A nanobody against a Bacillaceae PemK/MazF family toxin

A tyrosine on a loop of the target marks this binding site, and in the starting design, side chains from the nanobody's CDR1, framework and CDR3 gather around it. The target is a PemK/MazF family toxin from a type II toxin-antitoxin system of Bacillaceae. The structures and binding effects described here, however plausible, are computed and not measured.

Target sequence: MKNKRGEIWYLEINGKRRPVVIISNDNMVVELDRLVATVTSQKARNEFDVVLEDWEKAGLTKPSVVRCSKINTVHYKELLYKIGKLQEQDLERVIKTIRSYF

Starting nanobody: QVQLQESGGGLVQAGGSLRLSCTTSGFTFRYGRISWFRQAPGEEREFVGAIDISGDDTDYADSVKGRFTISRDNAKNTFYLQMNSLKTEDTAVYYCARVVMLDDGDLAFVWGQGTQVTVSS

Predicted starting complex, target first:
Amino acid sequence: MKNKRGEIWYLEINGKRRPVVIISNDNMVVELDRLVATVTSQKARNEFDVVLEDWEKAGLTKPSVVRCSKINTVHYKELLYKIGKLQEQDLERVIKTIRSYF
Amino acid sequence: QVQLQESGGGLVQAGGSLRLSCTTSGFTFRYGRISWFRQAPGEEREFVGAIDISGDDTDYADSVKGRFTISRDNAKNTFYLQMNSLKTEDTAVYYCARVVMLDDGDLAFVWGQGTQVTVSS
């Protein structure tokens, strides 16, 4: 199954190629959409940004942050290229932080 | 500096097999994914398949599933594309590639020079 939770994908938004992490539940086999959170090489701005501990093992080439308040719905076809996947500890922190945001 | 170099291309008859190699250099390739793309004359580059540097997650385009296999030899910093049951429509220049993050957070591909595969009927 493609486009699993924790995977980091390349997405084109407003002409820019941006990394996102899939946060939606994998149990939606027929679902065409995915929820994603923005990944950035910029510094964390608040408590809803997760600084990734294992960004290099996740396939990123710079120290990176997941902005857990920047959530979008995307069609699976908009996920153009898989970059990698979050390590388990970082994914757990991201999901916990997303839950606390709501 | 990230560098990728393909080799192993050539002329092969339909139904035949070829094995391409992608040799990587630079410490930036310790983690992440290495991908194969191809480009036929007059076409855009298309994704062929990818493998995580760890070697436990592979992905293939529908057009090549069951015929192409990506593997790796970490000791040699080399990734392979095994192409079986080749068809004339597989004729293309094959590239290995990796995505890097730019300073502004945009993503860019780093490409190898490419290796020509020609499948004759």

Residues are numbered sequentially along each chain, not by an antibody scheme. Every mutation is made in the nanobody and compared with the baseline, meaning the best design so far.

Trial 1 is R33A, in CDR1. The arginine lies against target K82 and I83 and hydrogen bonds to the K82 backbone, with its positive charge near that of the lysine. The mutation is computed to be favorable and enters the baseline. A33 still touches I83 and forms a main-chain hydrogen bond with it, and binder D52 now meets K82, although binder S35 and V99 lose contact with target Y81. Relief of the repulsion between like charges probably outweighs these losses.

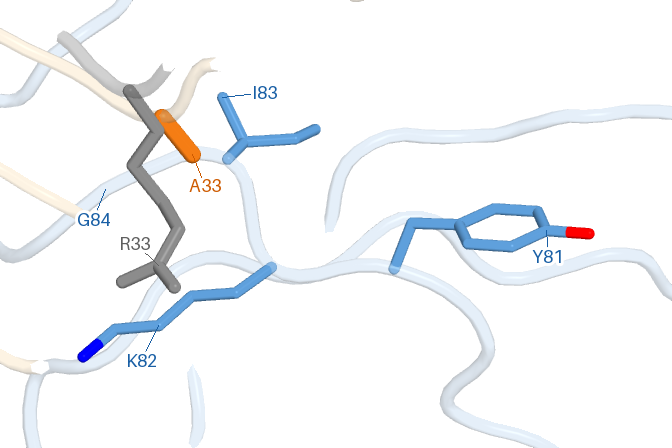
R33A is shown with the old side chain in gray, the new one in orange, and target Y81, K82, I83 and G84 in blue. These views use one predicted model apiece and draw its polar contacts as dashes; the description keeps to bonds found in a majority of the models.

Trial 2 is D52Y, in CDR2, where the aspartate now forms a salt bridge with target K82. Predicted affinity is lower, and the baseline stays. The tyrosine rests against K82 but cannot pair with its charge, and binder A33 loses its packing against target I83. The missing salt bridge is the likely cost.

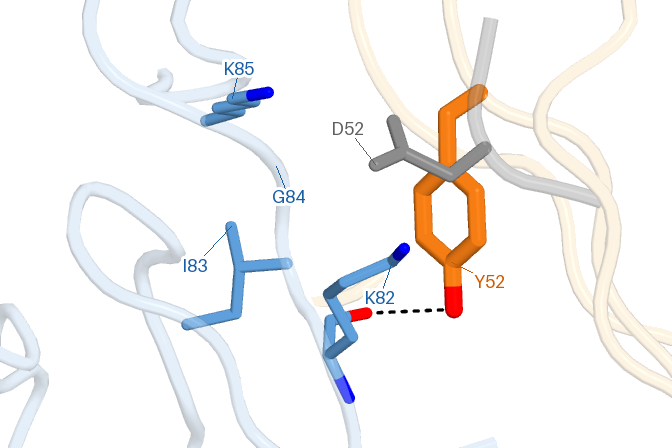
D52Y is shown beside target K82, I83, G84 and K85.

Trial 3, D52E, replaces the same salt-bridging partner of target K82. This variant ranks better and becomes the baseline. Glutamate, one carbon longer, keeps the bridge and also reaches target G84, while binder A33 loses most of its contact with target I83. A main-chain hydrogen bond forms between binder L107 and target R17, but it forms with D52Y too, so negative charge with longer reach is the more plausible explanation.

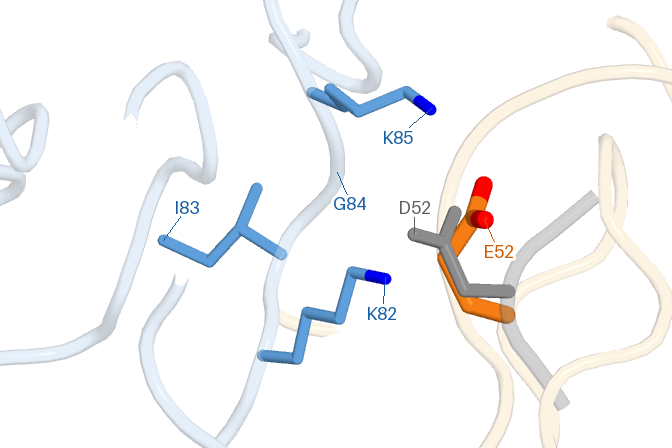
D52E appears with the target stretch from K82 to K85.

Trial 4 is A33Y, at an alanine that now only grazes target K82 and I83. The predicted effect is about neutral, so alanine is kept. The tyrosine contacts both residues and hydrogen bonds to K82, but binder E52 loses its salt bridge and its contact with target G84. Binder positions 33 and 52 seem to compete for the lysine, so one interaction is traded for another.

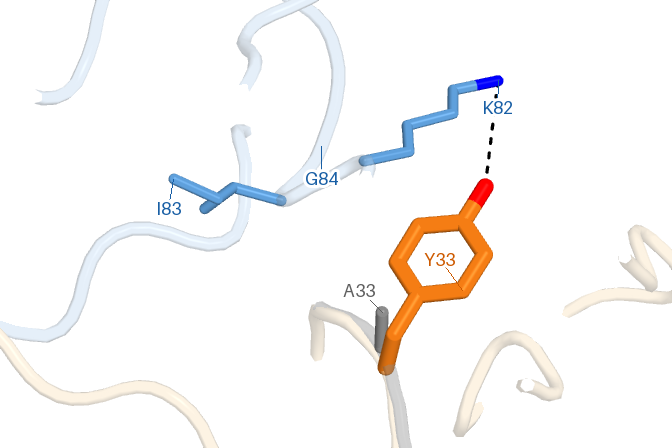
A33Y is drawn next to target K82, I83 and G84.

Trial 5 is M101I, in CDR3. The methionine lies along target S41, L60 and K62, and its backbone hydrogen bonds to target T61. The result is a predicted loss, and M101 stays. Isoleucine retains the backbone bond and the L60 contact but no longer reaches S41 or K62. Both side chains are hydrophobic, which suggests that the long, unbranched shape of methionine is what suits this surface.

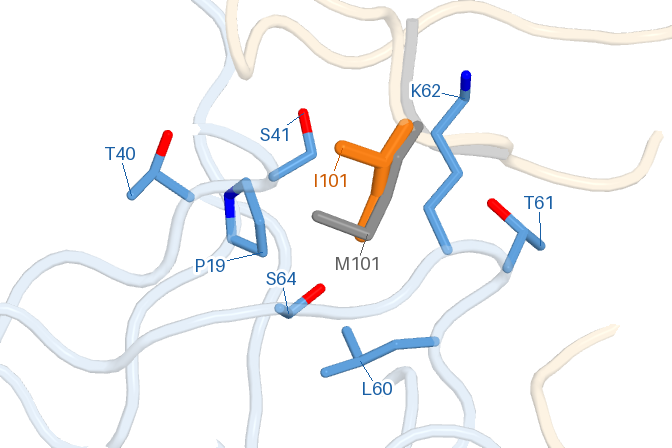
M101I is shown among target residues including S41, L60, T61 and K62.

Trial 6 is G32N, at a CDR1 glycine in only faint contact with target G59 and I83. The variant ranks far worse and is set aside. The asparagine just brushes target T61, binder I53 gains a contact with G59, and binder E52 loses its contact with target G84. These small shifts do not explain so large a drop. Glycine may permit a backbone conformation or a close approach that asparagine does not.

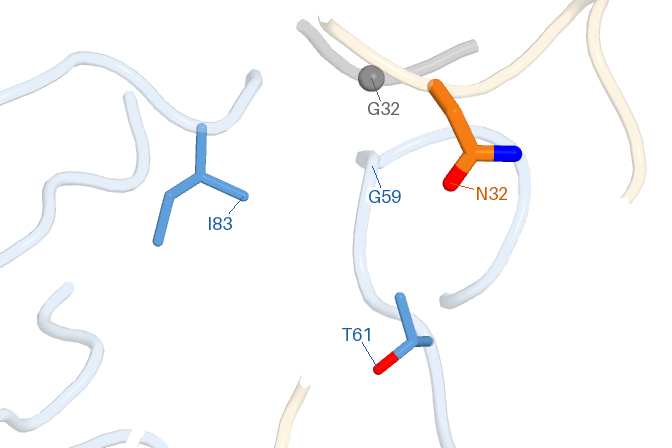
G32N is drawn with target G59, T61 and I83.

Trial 7, G32V, puts a branched hydrophobic residue at the same glycine near target G59 and I83. Predicted affinity is much lower, and the baseline is unchanged. Valine finds no lasting partner on the target, and binder I53 replaces E52 against target G84. Since polar and nonpolar replacements fare alike, space or loop geometry is a likelier cause than polarity.

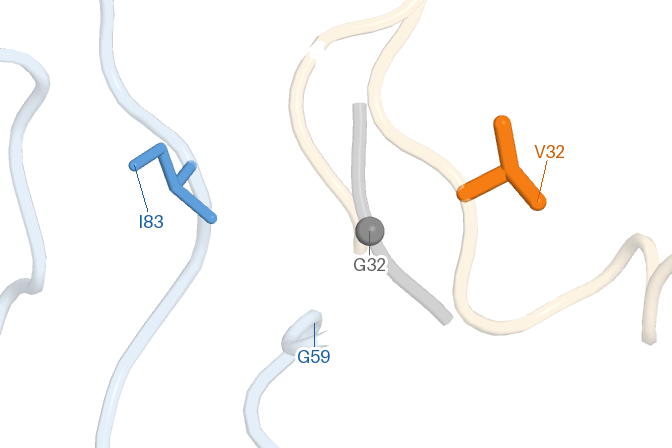
G32V appears alongside target G59 and I83.

Trial 8 is Y31W, in CDR1, where the tyrosine rests against target E56 and K57 on a helix. The ranking is essentially unchanged, and tyrosine remains. Tryptophan touches the same residues. Either ring can presumably cover the hydrocarbon parts of these charged side chains, and the larger one finds nothing extra.

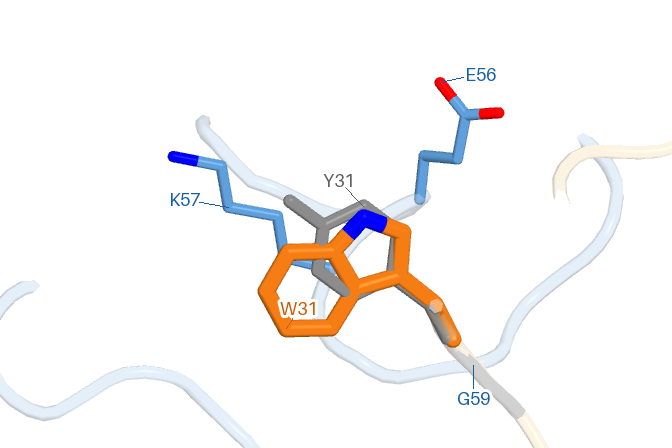
Y31W is shown with target E56, K57 and G59.

Trial 9, A33R, returns the starting arginine to a design that now carries E52. The alanine it replaces is in marginal contact with target K82 and I83. The mutation is computed to be strongly unfavorable and is not kept. Arginine recovers its earlier contacts and again brings its charge near K82, while binder E52 loses its salt bridge and its contact with target G84. Tyrosine at 33 displaces the same bridge at no net predicted cost, so the positive charge is probably what makes the difference.

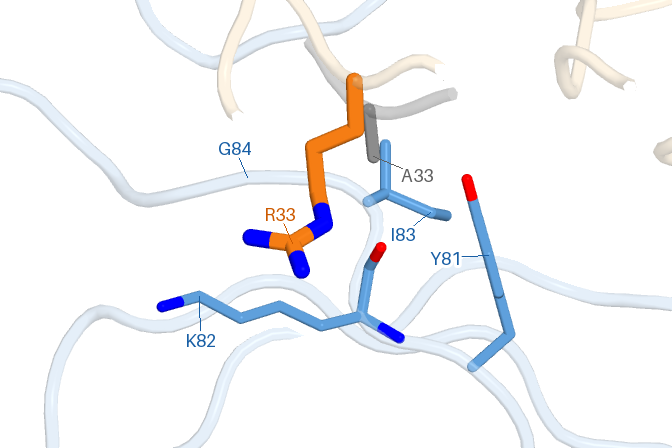
A33R is drawn beside target Y81, K82, I83 and G84.

Trial 10, G32K, places a long, positive side chain at the glycine that skims target G59 and I83. The predicted loss is large, and glycine stays. The modelling yields no reliable bound arrangement, so there are no new contacts to interpret. Taken with asparagine and valine, the result suggests that this position has little tolerance for a side chain.

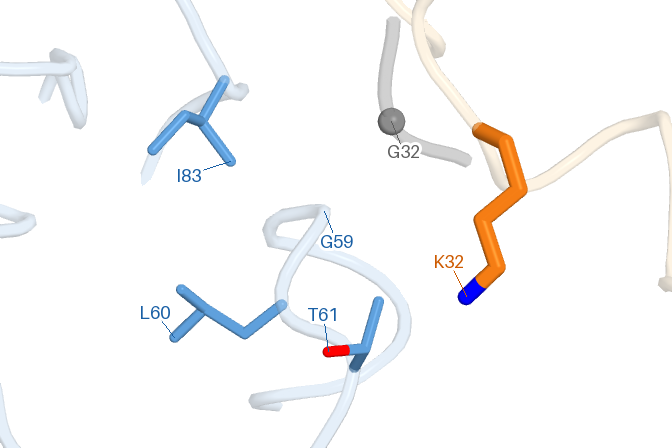
G32K is shown near target G59, L60, T61 and I83.

Trial 11 is L107E, in CDR3. The leucine nestles among target Y10, R17, R18 and P19 and shares a main-chain hydrogen bond with R17. The predicted effect is negative, so leucine is retained. Glutamate touches only R18 and P19, loses the hydrogen bond and forms no salt bridge with either arginine. Despite the nearby positive charges, this spot appears to favor nonpolar packing.

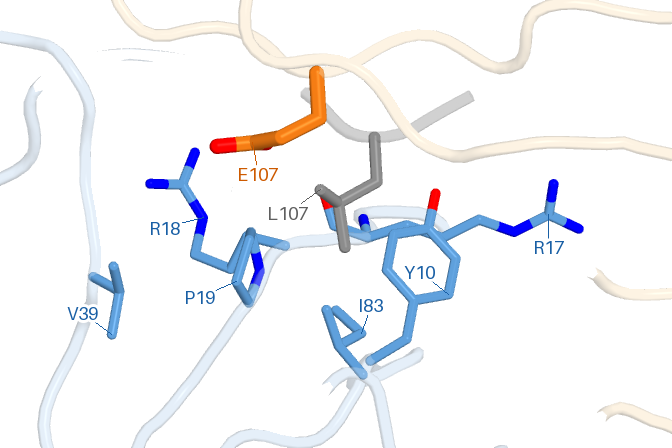
L107E appears among target residues including Y10, R17, R18 and P19.

Trial 12, Y31D, exchanges the ring that covers target E56 and K57 for a short acid. It ranks worse, and the baseline holds. Aspartate contacts only E56, and new hydrogen bonds from binder A33 and R98 to the target backbone do not make up the difference. Reduced coverage of the helix and a negative charge near E56 are both plausible causes.

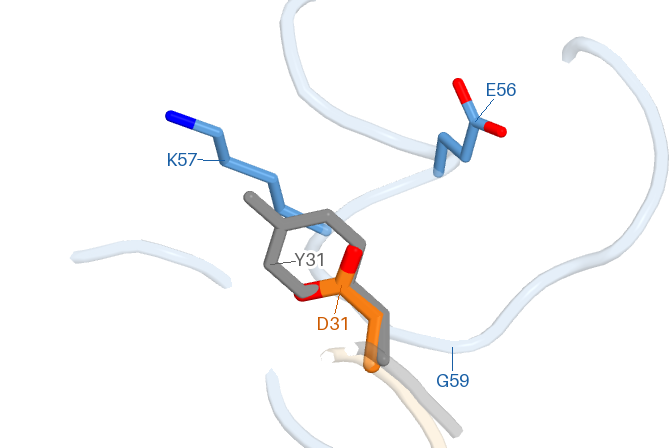
Y31D is drawn next to target E56, K57 and G59.

Trial 13 is D59N, at a CDR2 aspartate that forms a salt bridge with target K2. Predicted affinity is about the same, and aspartate is kept. Asparagine gives up the bridge but hydrogen bonds to the backbone of target L80 and touches target Y81, around which the binder's packing rearranges. The new contacts seem to balance the lost charge pair.

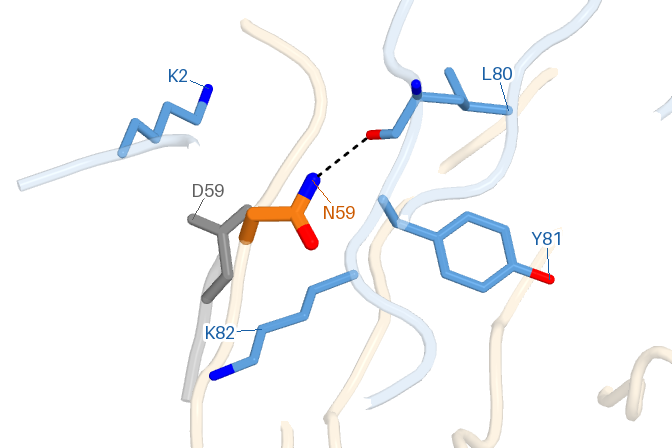
D59N is shown with target K2, L80, Y81 and K82.

Trial 14 is G105L, at a CDR3 glycine lying lightly against target R17, R18 and P19. The predicted effect is strongly negative, and the mutation is dropped. Leucine contacts target T40 instead, and binder M101 picks up target P19. Added contacts do not account for the result, and the bulky side chain may strain a turn that relies on glycine.

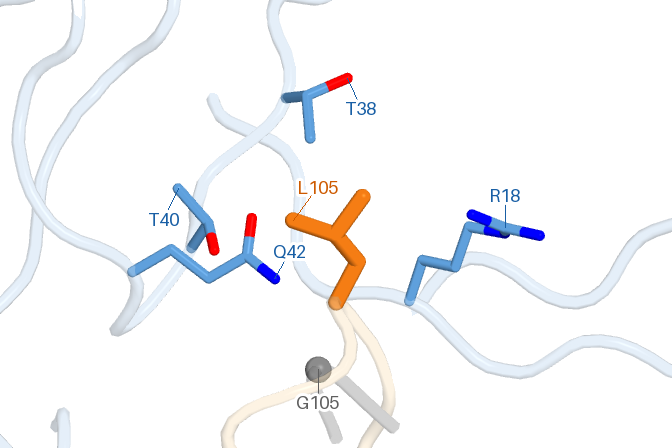
G105L appears beside target R18, T38, T40 and Q42.

Trial 15 is V99L, in CDR3, where the valine sits against target Y10 and I83. The mutation brings a predicted gain and joins the baseline. Leucine keeps both contacts and extends to target Y81. Binder L107 also meets I83, while binder F109 leaves Y10. The extra carbon probably fills this hydrophobic patch more completely.

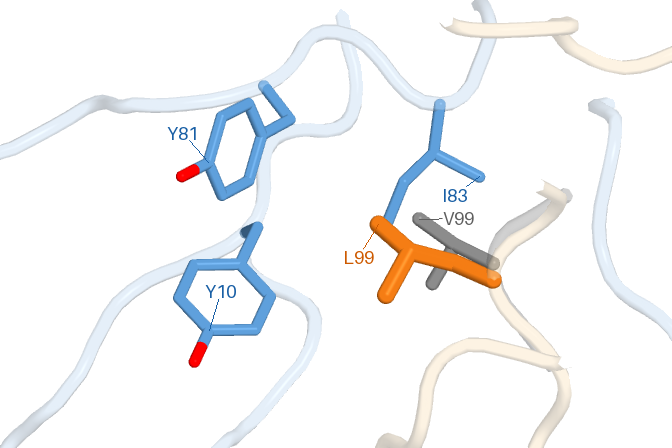
V99L is drawn with target Y10, Y81 and I83.

Trial 16, Y31E, replaces the tyrosine on target E56 and K57 with glutamate. The variant ranks far worse and is not carried forward. Glutamate touches only K57, and binder L102 loses a backbone hydrogen bond to target S41. As with aspartate, losing the ring and adding a negative charge near E56 may be responsible, though the contacts do not clearly show why this drop is larger.

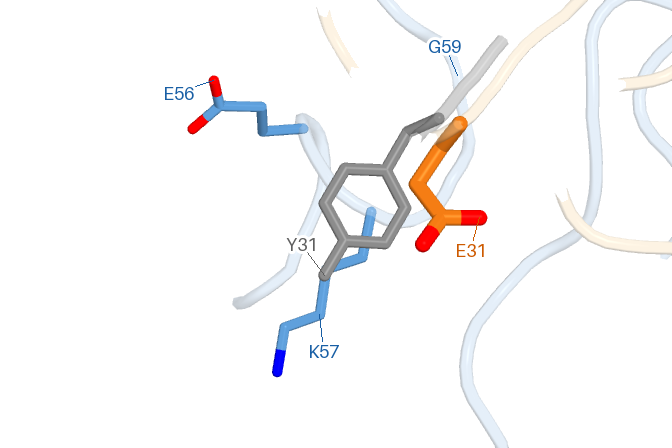
Y31E is shown alongside target E56, K57 and G59.

The best design of the series is that of trial 15, which carries R33A, D52E and V99L. It ranks far better than the start, and its interface is predicted with confidence.

Final nanobody: QVQLQESGGGLVQAGGSLRLSCTTSGFTFRYGAISWFRQAPGEEREFVGAIEISGDDTDYADSVKGRFTISRDNAKNTFYLQMNSLKTEDTAVYYCARLVMLDDGDLAFVWGQGTQVTVSS

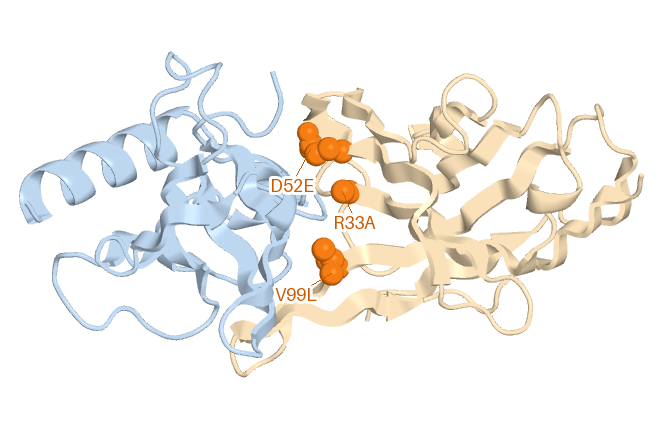
The whole final complex has the target in pale blue, the nanobody in pale orange, and the side chains changed by R33A, D52E and V99L as orange spheres.

The predictions favor a binder that covers target Y10, Y81 and I83 with hydrophobic side chains. Leucines at binder positions 99 and 107 do this, while binder F37, F47 and F109 surround Y81. They also favor the reach of methionine at binder position 101, across target S41, L60 and K62, and an aromatic ring at position 31 against target E56 and K57.

Around this packing, acidic binder residues meet the target's positive charges. Glutamate is the preferred residue of those tried at 52, where it pairs with target K82, as does binder D57, and a small alanine at 33 leaves it room. Binder D103 pairs with target K62 and binder D106 with target R17 and R18, although no trial tests them. The charge at binder position 59 appears replaceable.

The changes the predictions disfavor are arginine at binder position 33, trading the acid at 52 for tyrosine, acids at 31 or 107, and the shorter, branched isoleucine at 101. They also strongly favor keeping glycine at 32 and 105, where there is little direct packing and yet every replacement tried brings a large predicted loss.